# Reading a Helical Interface: A Minibinder on the UPF0102 Protein KC950_01760

The surface covered by this binder is mixed. Helical residues of the target supply an aromatic ring, small greasy side chains and several charged or polar groups. Beside them, a strand and loop segment offers a positive charge, a hydrophobic side chain and exposed backbone. The target is UPF0102 protein KC950_01760 from a *Candidatus* Saccharibacteria bacterium, and the binder is a 70-residue minibinder.

Target sequence: MISQSGKVAEQKAAEYLQEQGYKIVATNWRIRVCEIDIVAQKDGCVYFVEVKYRKSQAWGSGLEYITKSKIKQMNFAAEVWMGQNNWNSDCSLAAIEIEDEDYKITSFLTDL

Starting binder sequence: RRMSFEDLVLDYFEDQIAPRFEAGLADAAIEFFFAFLDELGSMLSPEFVEKLREAFRRLYPEYLRRRRRR

This is the structural model for those sequences.
Amino acid sequence: MISQSGKVAEQKAAEYLQEQGYKIVATNWRIRVCEIDIVAQKDGCVYFVEVKYRKSQAWGSGLEYITKSKIKQMNFAAEVWMGQNNWNSDCSLAAIEIEDEDYKITSFLTDL
Amino acid sequence: RRMSFEDLVLDYFEDQIAPRFEAGLADAAIEFFFAFLDELGSMLSPEFVEKLREAFRRLYPEYLRRRRRR
Repeated sequence: MISQSGKVAEQKAAEYLQEQGYKIVATNWRIRVCEIDIVAQKDGCVYFVEVKYRKSQAWGSGLEYITKSKIKQMNFAAEVWMGQNNWNSDCSLAAIEIEDEDYKITSFLTDL
Repeated sequence: RRMSFEDLVLDYFEDQIAPRFEAGLADAAIEFFFAFLDELGSMLSPEFVEKLREAFRRLYPEYLRRRRRR
């Protein structure tokens, strides 16, 4: 289940990706065993994007690192999507960090 | 890719299913296993699916007892 703020954050991330030249293929792609926040394409490569939202900076200003466990979960979901969509070309895992009540994009990392 | 999809499936079990059994949430783990097969079984060879069922039975022997409700 996606919270209201998480839904807004995903919308902002998708808008950001479009501004950067990505084509949005899917948002909130979900099956019972996995999910992907955003699937996007650019230059023959598909990007599986995790959106991380932080409501407040009161907890510090450091970047949150994506754990090895999360990377494995993202790889699993990516393989499921690619299999269901017959995608055999390049792919990348990515993350977008969004902060504050203004939903500001603070980080966009690819090739995780 | 460094890992096959079958390797990712096995890691998925280690990350998602085994902790539920260790936490005493066996029913949730079993239901998740069956949801997994329902969603993804067609992406896997029948031979791998059967090996996965066999591994699940060995690792979690109470699985059969819980499926055979009287």

The target's helical contribution runs from Ser69 to Gly83, with Phe76 and Val80 as its hydrophobic centre and Lys72 and Glu79 as its charges. The strand and loop segment contributes Ile31, Arg32, Val33 and Cys34. The binder answers with two helices. Phe5, Leu8 and Tyr12 come from helix 1; Phe32, Ala35, Phe36, Asp38, Glu39 and Leu40 come from helix 2; Met43 follows in a loop.

Every structure and outcome here is computed by a predictive model; none has been tested in the laboratory. Each step changes the template, meaning the best-ranked design so far, and is compared with it.

## Step 1: L40R

Leu40 sits on the binder's helix 2 and packs against the target's Val33, Phe76 and Val80. The mutation replaces it with arginine, which is longer and positively charged.

Introduce L40R and what you get is a predicted decline in binding. The template stays as it was. The model does not place Arg40 with confidence, so its new contacts cannot be read. A likely reason is that a charged group is poorly suited to a pocket of hydrophobic neighbours.

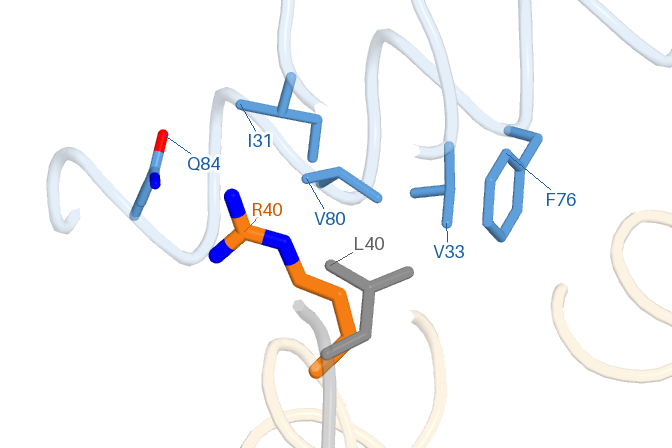
L40R, with the old side chain in gray, the new one in orange and the target's Val33, Phe76 and Val80 among the residues in blue. Only one of the repeated predictions is pictured each time, with dashes for its possible hydrogen bonds; the text goes by what most predictions agree on, which may be fewer bonds.

## Step 2: Y12F and E39D

Tyr12, on helix 1, hydrogen-bonds to the backbone of the target's Val33 and packs on Phe76. Glu39, on helix 2, forms a salt bridge with Arg32 and packs on Ile31 and Arg32. Y12F removes a hydroxyl; E39D shortens an acid while keeping its charge.

According to the structural model, the pair leaves binding to the target essentially unaffected, and the template is retained. Phe12 loses the hydrogen bond but packs on both Val33 and Phe76. Asp39 keeps the salt bridge and gives up the packing. The preserved charge and aromatic ring may explain why so little changes, though the two mutations are not separated.

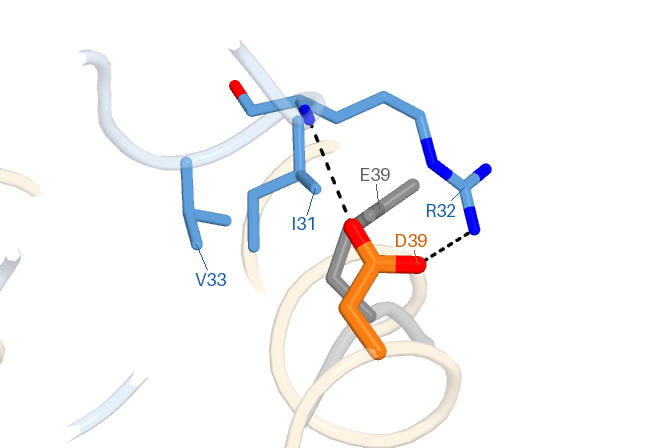
E39D beside the target's Ile31, Arg32 and Val33.

## Step 3: F36R

Phe36, on helix 2, packs on the target's Val33 and Phe76. The mutation exchanges its aromatic ring for a charged arginine.

The predicted binding call for F36R against the target is a loss, so Phe36 remains in the template. Arg36 has no reliable modelled position. As at position 40, the probable cost is a charge where the target presents hydrophobic side chains.

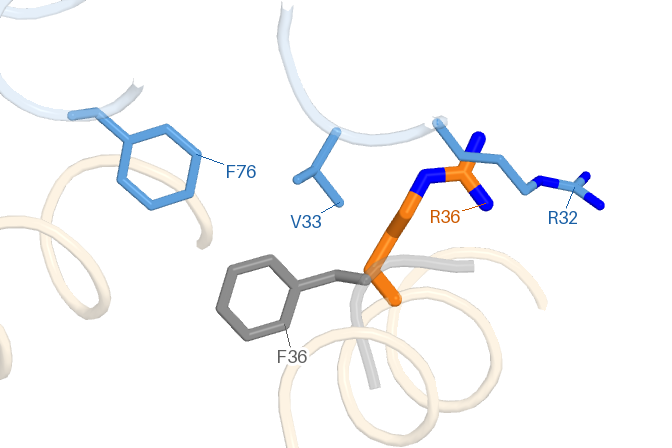
F36R beside the target's Arg32, Val33 and Phe76.

## Step 4: F5I and D38E

Phe5, near the start of helix 1, packs on the target's Phe76, Glu79 and Val80. Asp38, on helix 2, makes a salt bridge with Arg32. F5I swaps an aromatic side chain for a smaller aliphatic one, while D38E lengthens an acid.

Introduce F5I with D38E and what you get is a decline in predicted binding; the template is unchanged. Neither new side chain is positioned confidently. Losing the ring at position 5 may contribute, but the step cannot divide the blame.

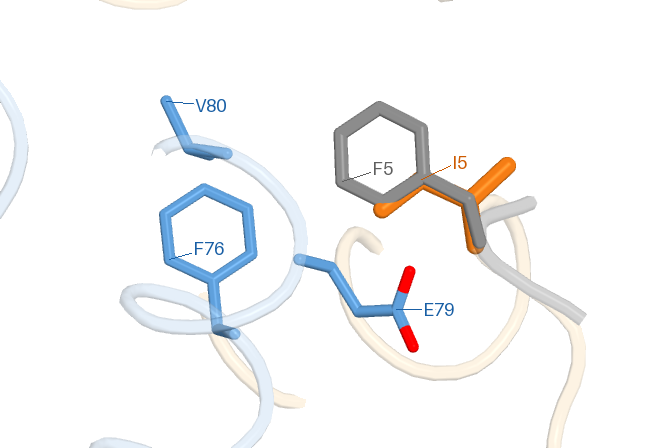
F5I beside the target's Phe76, Glu79 and Val80.

## Step 5: D38Y and E39Y

These neighbours on helix 2 both form salt bridges with the target's Arg32, and Glu39 also packs on Ile31 and Arg32. Both become tyrosine, which is larger and uncharged.

According to the structural model, D38Y and E39Y together decrease binding to the target. The template keeps both acids. The new tyrosines lack a dependable pose, but the chemistry suggests a cause: Arg32 loses two negative partners at once.

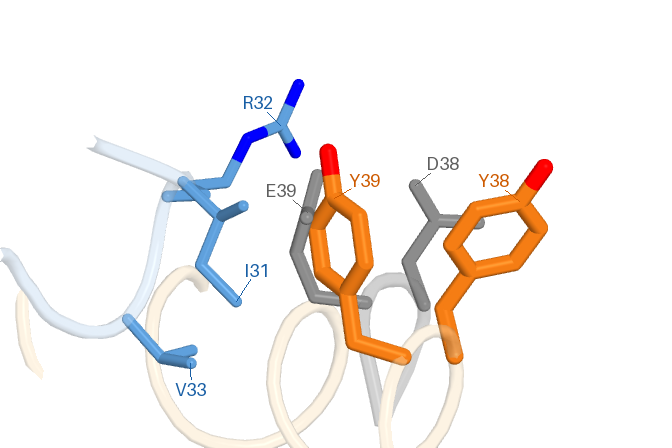
D38Y and E39Y beside the target's Ile31, Arg32 and Val33.

## Step 6: R1P and E39Y

Arg1 lies in the binder's leading loop and has no steady contact with the target. Glu39 is again the acid paired with Arg32. R1P introduces a proline at the terminus, and E39Y removes the acid while leaving Asp38 in place.

The predicted binding call for this pair is a loss, and the template carries on unaltered. The model is unsure of both new side chains. Removing the charge opposite Arg32 is the more readable explanation, although R1P is not tested separately.

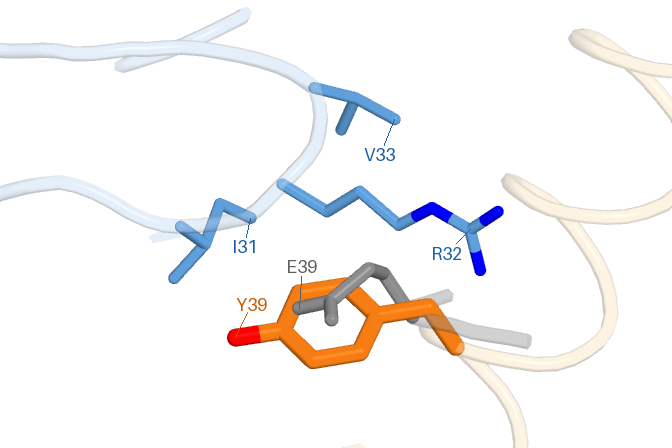
E39Y beside the target's Ile31, Arg32 and Val33.

## Step 7: P19Q and E39D

Pro19, on helix 1, has no steady target contact. Glu39 holds its salt bridge with Arg32 and its packing on Ile31 and Arg32. P19Q brings in a polar side chain, and E39D shortens the acid.

Introduce P19Q with E39D and what you get is a large predicted improvement in binding. Both mutations enter the template. Gln19 only grazes the target's Ser69, while Asp39 retains the salt bridge. Elsewhere, Val9 now packs on Phe76 and Tyr12 on Gln73, whereas Phe5 loses Phe76 and Val80, and Met43 loses Gly83. One possible reason is that glutamine suits a helix better than proline does. The gain still belongs to the pair.

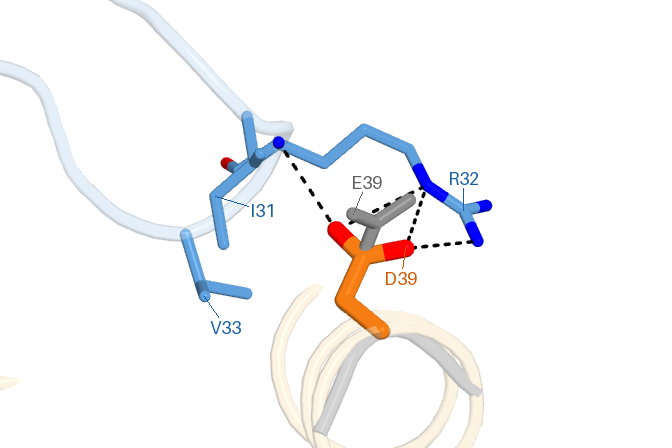
E39D beside the target's Ile31, Arg32 and Val33.

## Step 8: D11A

Asp11, on helix 1, packs on the target's Lys72 and forms a salt bridge with it. Alanine removes both the charge and most of the side chain.

According to the structural model, D11A decreases binding to the target, so Asp11 stays in the template. Ala11 makes no steady contact. Since this is a single mutation, the loss can be assigned to position 11, most simply to the missing charge opposite Lys72.

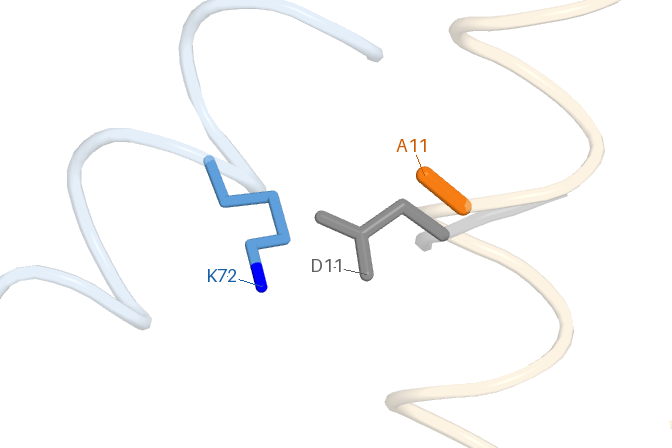
D11A beside the target's Lys72.

## Step 9: D11H and Y12F

Asp11 has its salt bridge with Lys72. Tyr12 hydrogen-bonds to the backbone of Val33 and packs on Gln73 and Phe76. D11H replaces the acid with an aromatic, polar side chain, and Y12F again removes the hydroxyl.

The predicted binding call for D11H with Y12F is a severe loss, and the template holds. His11 has no steady contact with the target. Phe12 still packs on Gln73 and Phe76 but lacks the hydrogen bond, and Met43 picks up Gly83. Two polar interactions vanish together, which plausibly accounts for the drop, with the share of each unknown.

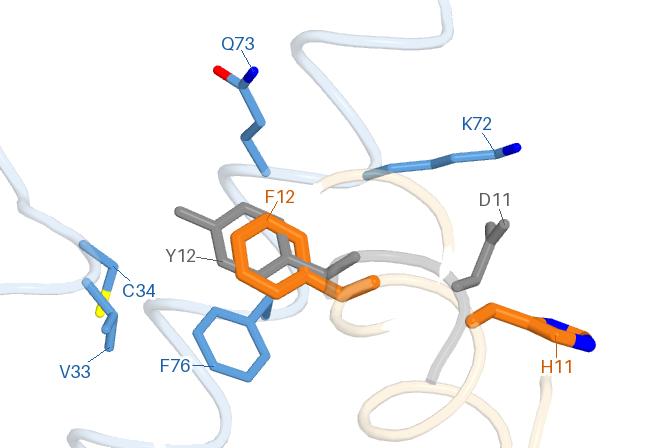
D11H and Y12F beside the target's Val33, Lys72, Gln73 and Phe76.

## Step 10: A35Y and D39L

Ala35, on helix 2, packs on the target's Arg32, and Asp39 forms a salt bridge with the same residue. A35Y adds a large aromatic side chain; D39L trades the acid for a hydrophobic one.

Introduce A35Y with D39L and what you get is a predicted decline in binding. The template does not change. Tyr35 still packs on Arg32, and Leu39 packs on Ile31. Tyr12 and Asp15 gain contacts with Lys72, and Asp15 a hydrogen bond to Ser69, while Leu40 loses Val33 and Val80. The missing negative charge at position 39 is a likely contributor.

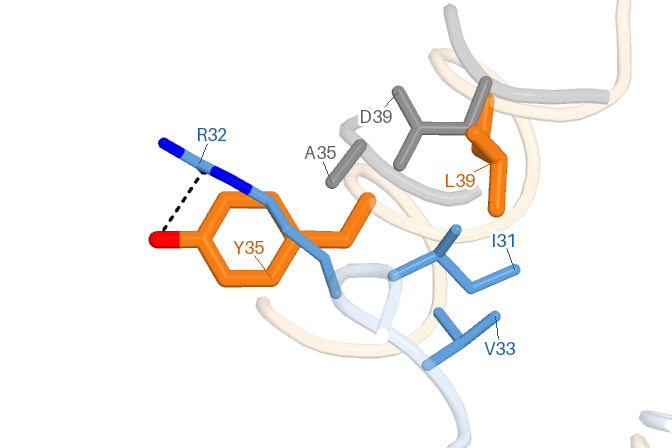
A35Y and D39L beside the target's Ile31, Arg32 and Val33.

## Step 11: Y12W

Tyr12 combines a hydrogen bond to the backbone of Val33 with packing on Gln73 and Phe76. Tryptophan is also aromatic, but bulkier.

According to the structural model, Y12W strongly decreases binding to the target, and Tyr12 is kept. Trp12 is not confidently placed. Its extra size may be hard to accommodate here, an inference the uncertain pose cannot confirm.

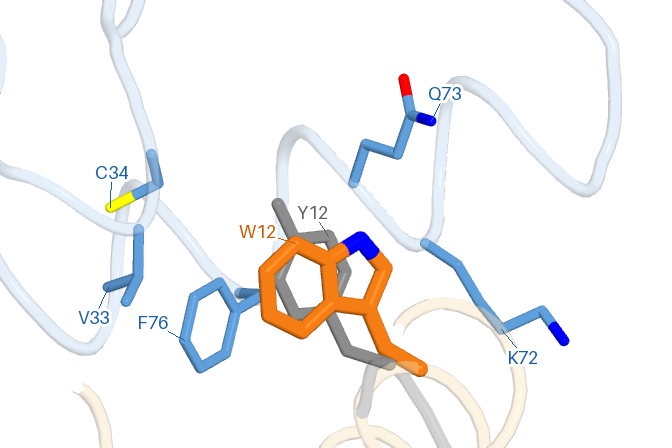
Y12W beside the target's Val33, Lys72, Gln73 and Phe76.

## Step 12: F21L and D38L

Phe21, on helix 1, has no steady target contact. Asp38 forms a salt bridge with Arg32, as does its neighbour Asp39. Both Phe21 and Asp38 become leucine.

The predicted binding call for F21L with D38L is a gain, and both mutations join the template. Leu21 remains without steady contact, and Leu38 just brushes Arg32. Asp15 now hydrogen-bonds to Ser69 and packs on Lys72, and Gln19 hydrogen-bonds to Ser69. Leu40 gives up Val33 and Val80. Asp39 still supplies a negative charge for Arg32, which may make the one at position 38 expendable.

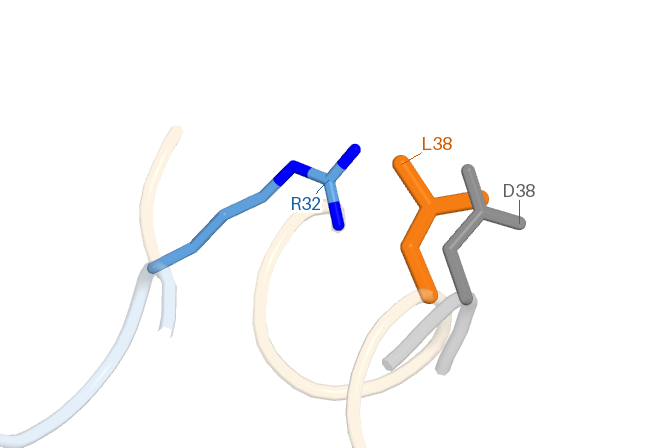
D38L beside the target's Arg32.

## Step 13: Q16E and L40Q

Gln16, on helix 1, sits at the margin of Ser69. Leu40 packs on Phe76. Q16E introduces a negative charge, and L40Q makes a hydrophobic position polar.

Introduce Q16E with L40Q and what you get is a steep predicted decline in binding; the template stands. Glu16 remains marginal to Ser69, and Gln40 still packs on Phe76. Asp15 even gains a salt bridge with Lys72. The contact pattern alone does not explain the size of the loss, but a polar group against Phe76 is a reasonable suspect.

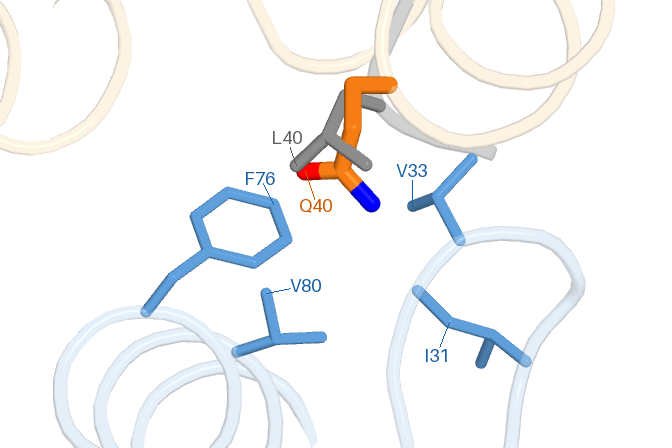
L40Q beside the target's Val33, Phe76 and Val80.

## Step 14: F5Y and F32V

Phe5 now packs on Glu79 alone, and Phe32, on helix 2, packs on Val33. F5Y adds a hydroxyl, and F32V replaces a ring with a much smaller side chain.

According to the structural model, F5Y and F32V together greatly decrease binding to the target. The template retains both phenylalanines. Tyr5 still packs on Glu79, but Val32 has no steady contact. Leu40 regains Val80, while Asp11 loses its packing on Lys72, and Asp15 and Gln19 lose their hydrogen bonds to Ser69. The smaller side chain at position 32 probably matters, though F5Y may also contribute.

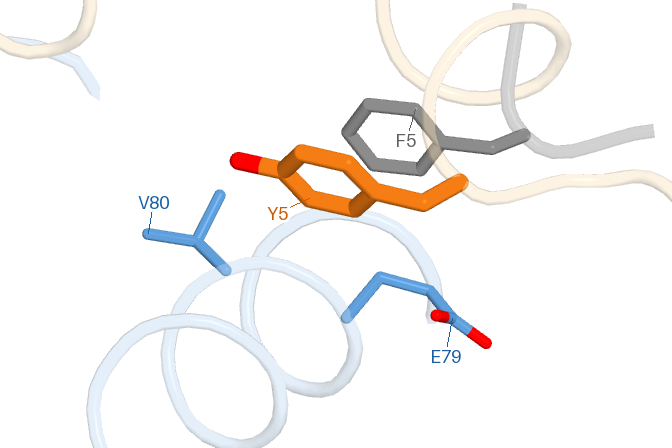
F5Y beside the target's Glu79 and Val80.

## Step 15: F5K and D15E

Phe5 packs on Glu79. Asp15, on helix 1, hydrogen-bonds to Ser69 and packs on Lys72. F5K places a positive charge near an acid, and D15E lengthens an acid near a lysine.

The predicted binding call for F5K with D15E is a loss, leaving the template in place. Lys5 still packs on Glu79, and Glu15 keeps its earlier contacts while adding a salt bridge with Lys72. Asp39 loses its packing on Val33. The listed contacts do not explain this result: favourable charge pairing on paper is not enough.

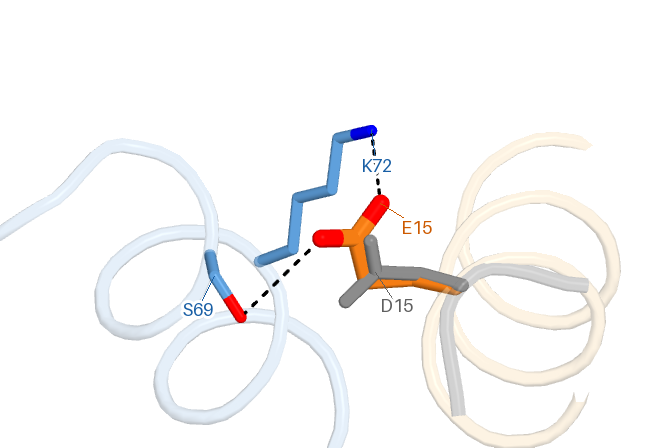
D15E beside the target's Ser69 and Lys72.

## Step 16: L8V

Leu8, on helix 1, packs on the target's Asn75 and Phe76. Valine is also hydrophobic, but smaller.

Introduce L8V and what you get is a predicted improvement in binding, so Val8 enters the template. It keeps both contacts and adds packing on Glu79. The smaller side chain may simply fit this position better, and no other mutation shares the credit.

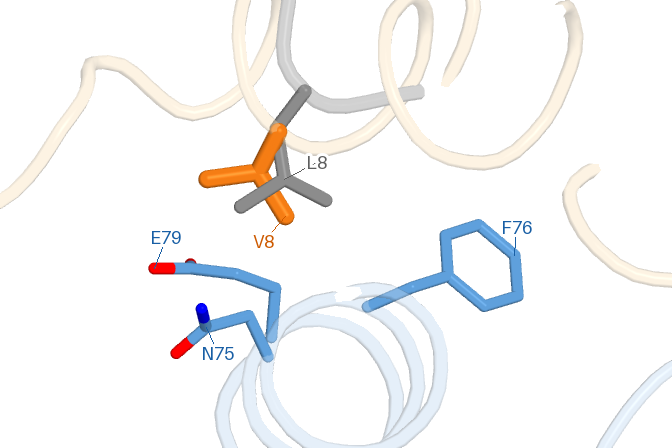
L8V beside the target's Asn75, Phe76 and Glu79.

## Step 17: S4T

Ser4 lies in the loop before helix 1 and has no steady target contact. Threonine keeps the hydroxyl and adds a methyl group.

According to the structural model, S4T leaves binding to the target essentially unaffected, and Ser4 stays. Thr4 makes no steady contact either, which fits the flat result.

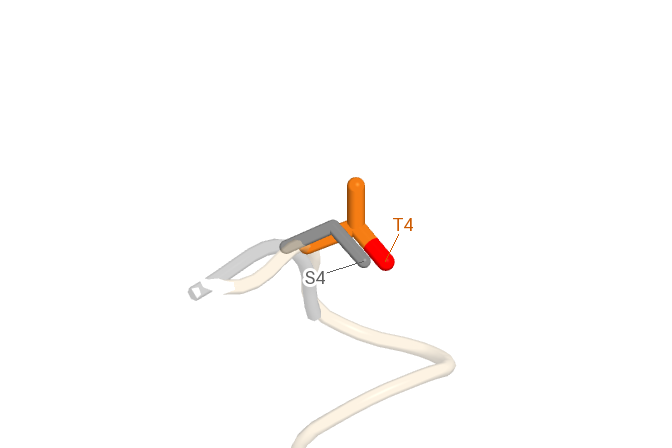
S4T, at a position with no target residue close enough to be drawn.

## Step 18: F5H and A35G

Phe5 packs on Glu79, and Ala35 packs on Arg32. F5H exchanges a hydrophobic ring for a polar one, and A35G removes a methyl group from the middle of helix 2.

The predicted binding call for F5H with A35G is a heavy loss, and the template is not replaced. Neither new residue has a trustworthy pose. Glycine tends to loosen helices, which may be part of the cause, but the histidine could be as well.

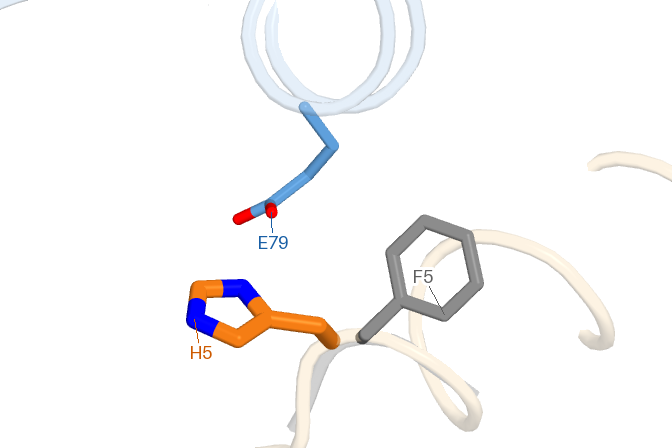
F5H beside the target's Glu79.

## The best design and what the target wants

The overall best is the template from the L8V step. It carries L8V, P19Q, F21L, D38L and E39D, and is predicted to bind far better than the starting design.

Best binder sequence: RRMSFEDVVLDYFEDQIAQRLEAGLADAAIEFFFAFLLDLGSMLSPEFVEKLREAFRRLYPEYLRRRRRR

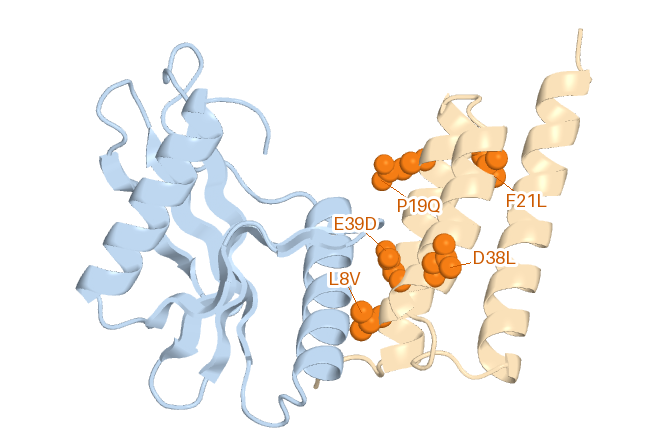
The whole complex, with the target in pale blue, the binder in pale orange and the side chains that differ from the start as orange spheres.

The predictions favor a hydrophobic core around the target's Phe76 and Val33. Positions 36 and 40 should stay hydrophobic: arginine alone is unfavorable at either, and glutamine at 40 belongs to a losing pair. Position 8 favors the smaller valine over leucine. Phenylalanine is the safer choice at 5 and 32, but every replacement there came with another mutation.

Around this core, charge needs matching. Asp11 opposite Lys72 is well supported, since alanine alone weakens predicted binding. An acid at 39 suits Arg32; tyrosine and leucine there appear only in losing pairs. Position 38 is more tolerant, because leucine is accepted there alongside F21L. Asp15 and Gln19 offer polar contacts to Ser69, although lengthening Asp15 appears in a losing pair.

Tyr12 joins an aromatic ring to a hydrogen bond with the backbone of Val33. Tryptophan is clearly disfavored, while phenylalanine is neutral in one pair and costly in another, so the value of the hydroxyl remains open. What to avoid, then, is charge in the hydrophobic core, loss of the acids facing Lys72 and Arg32, and extra bulk at position 12.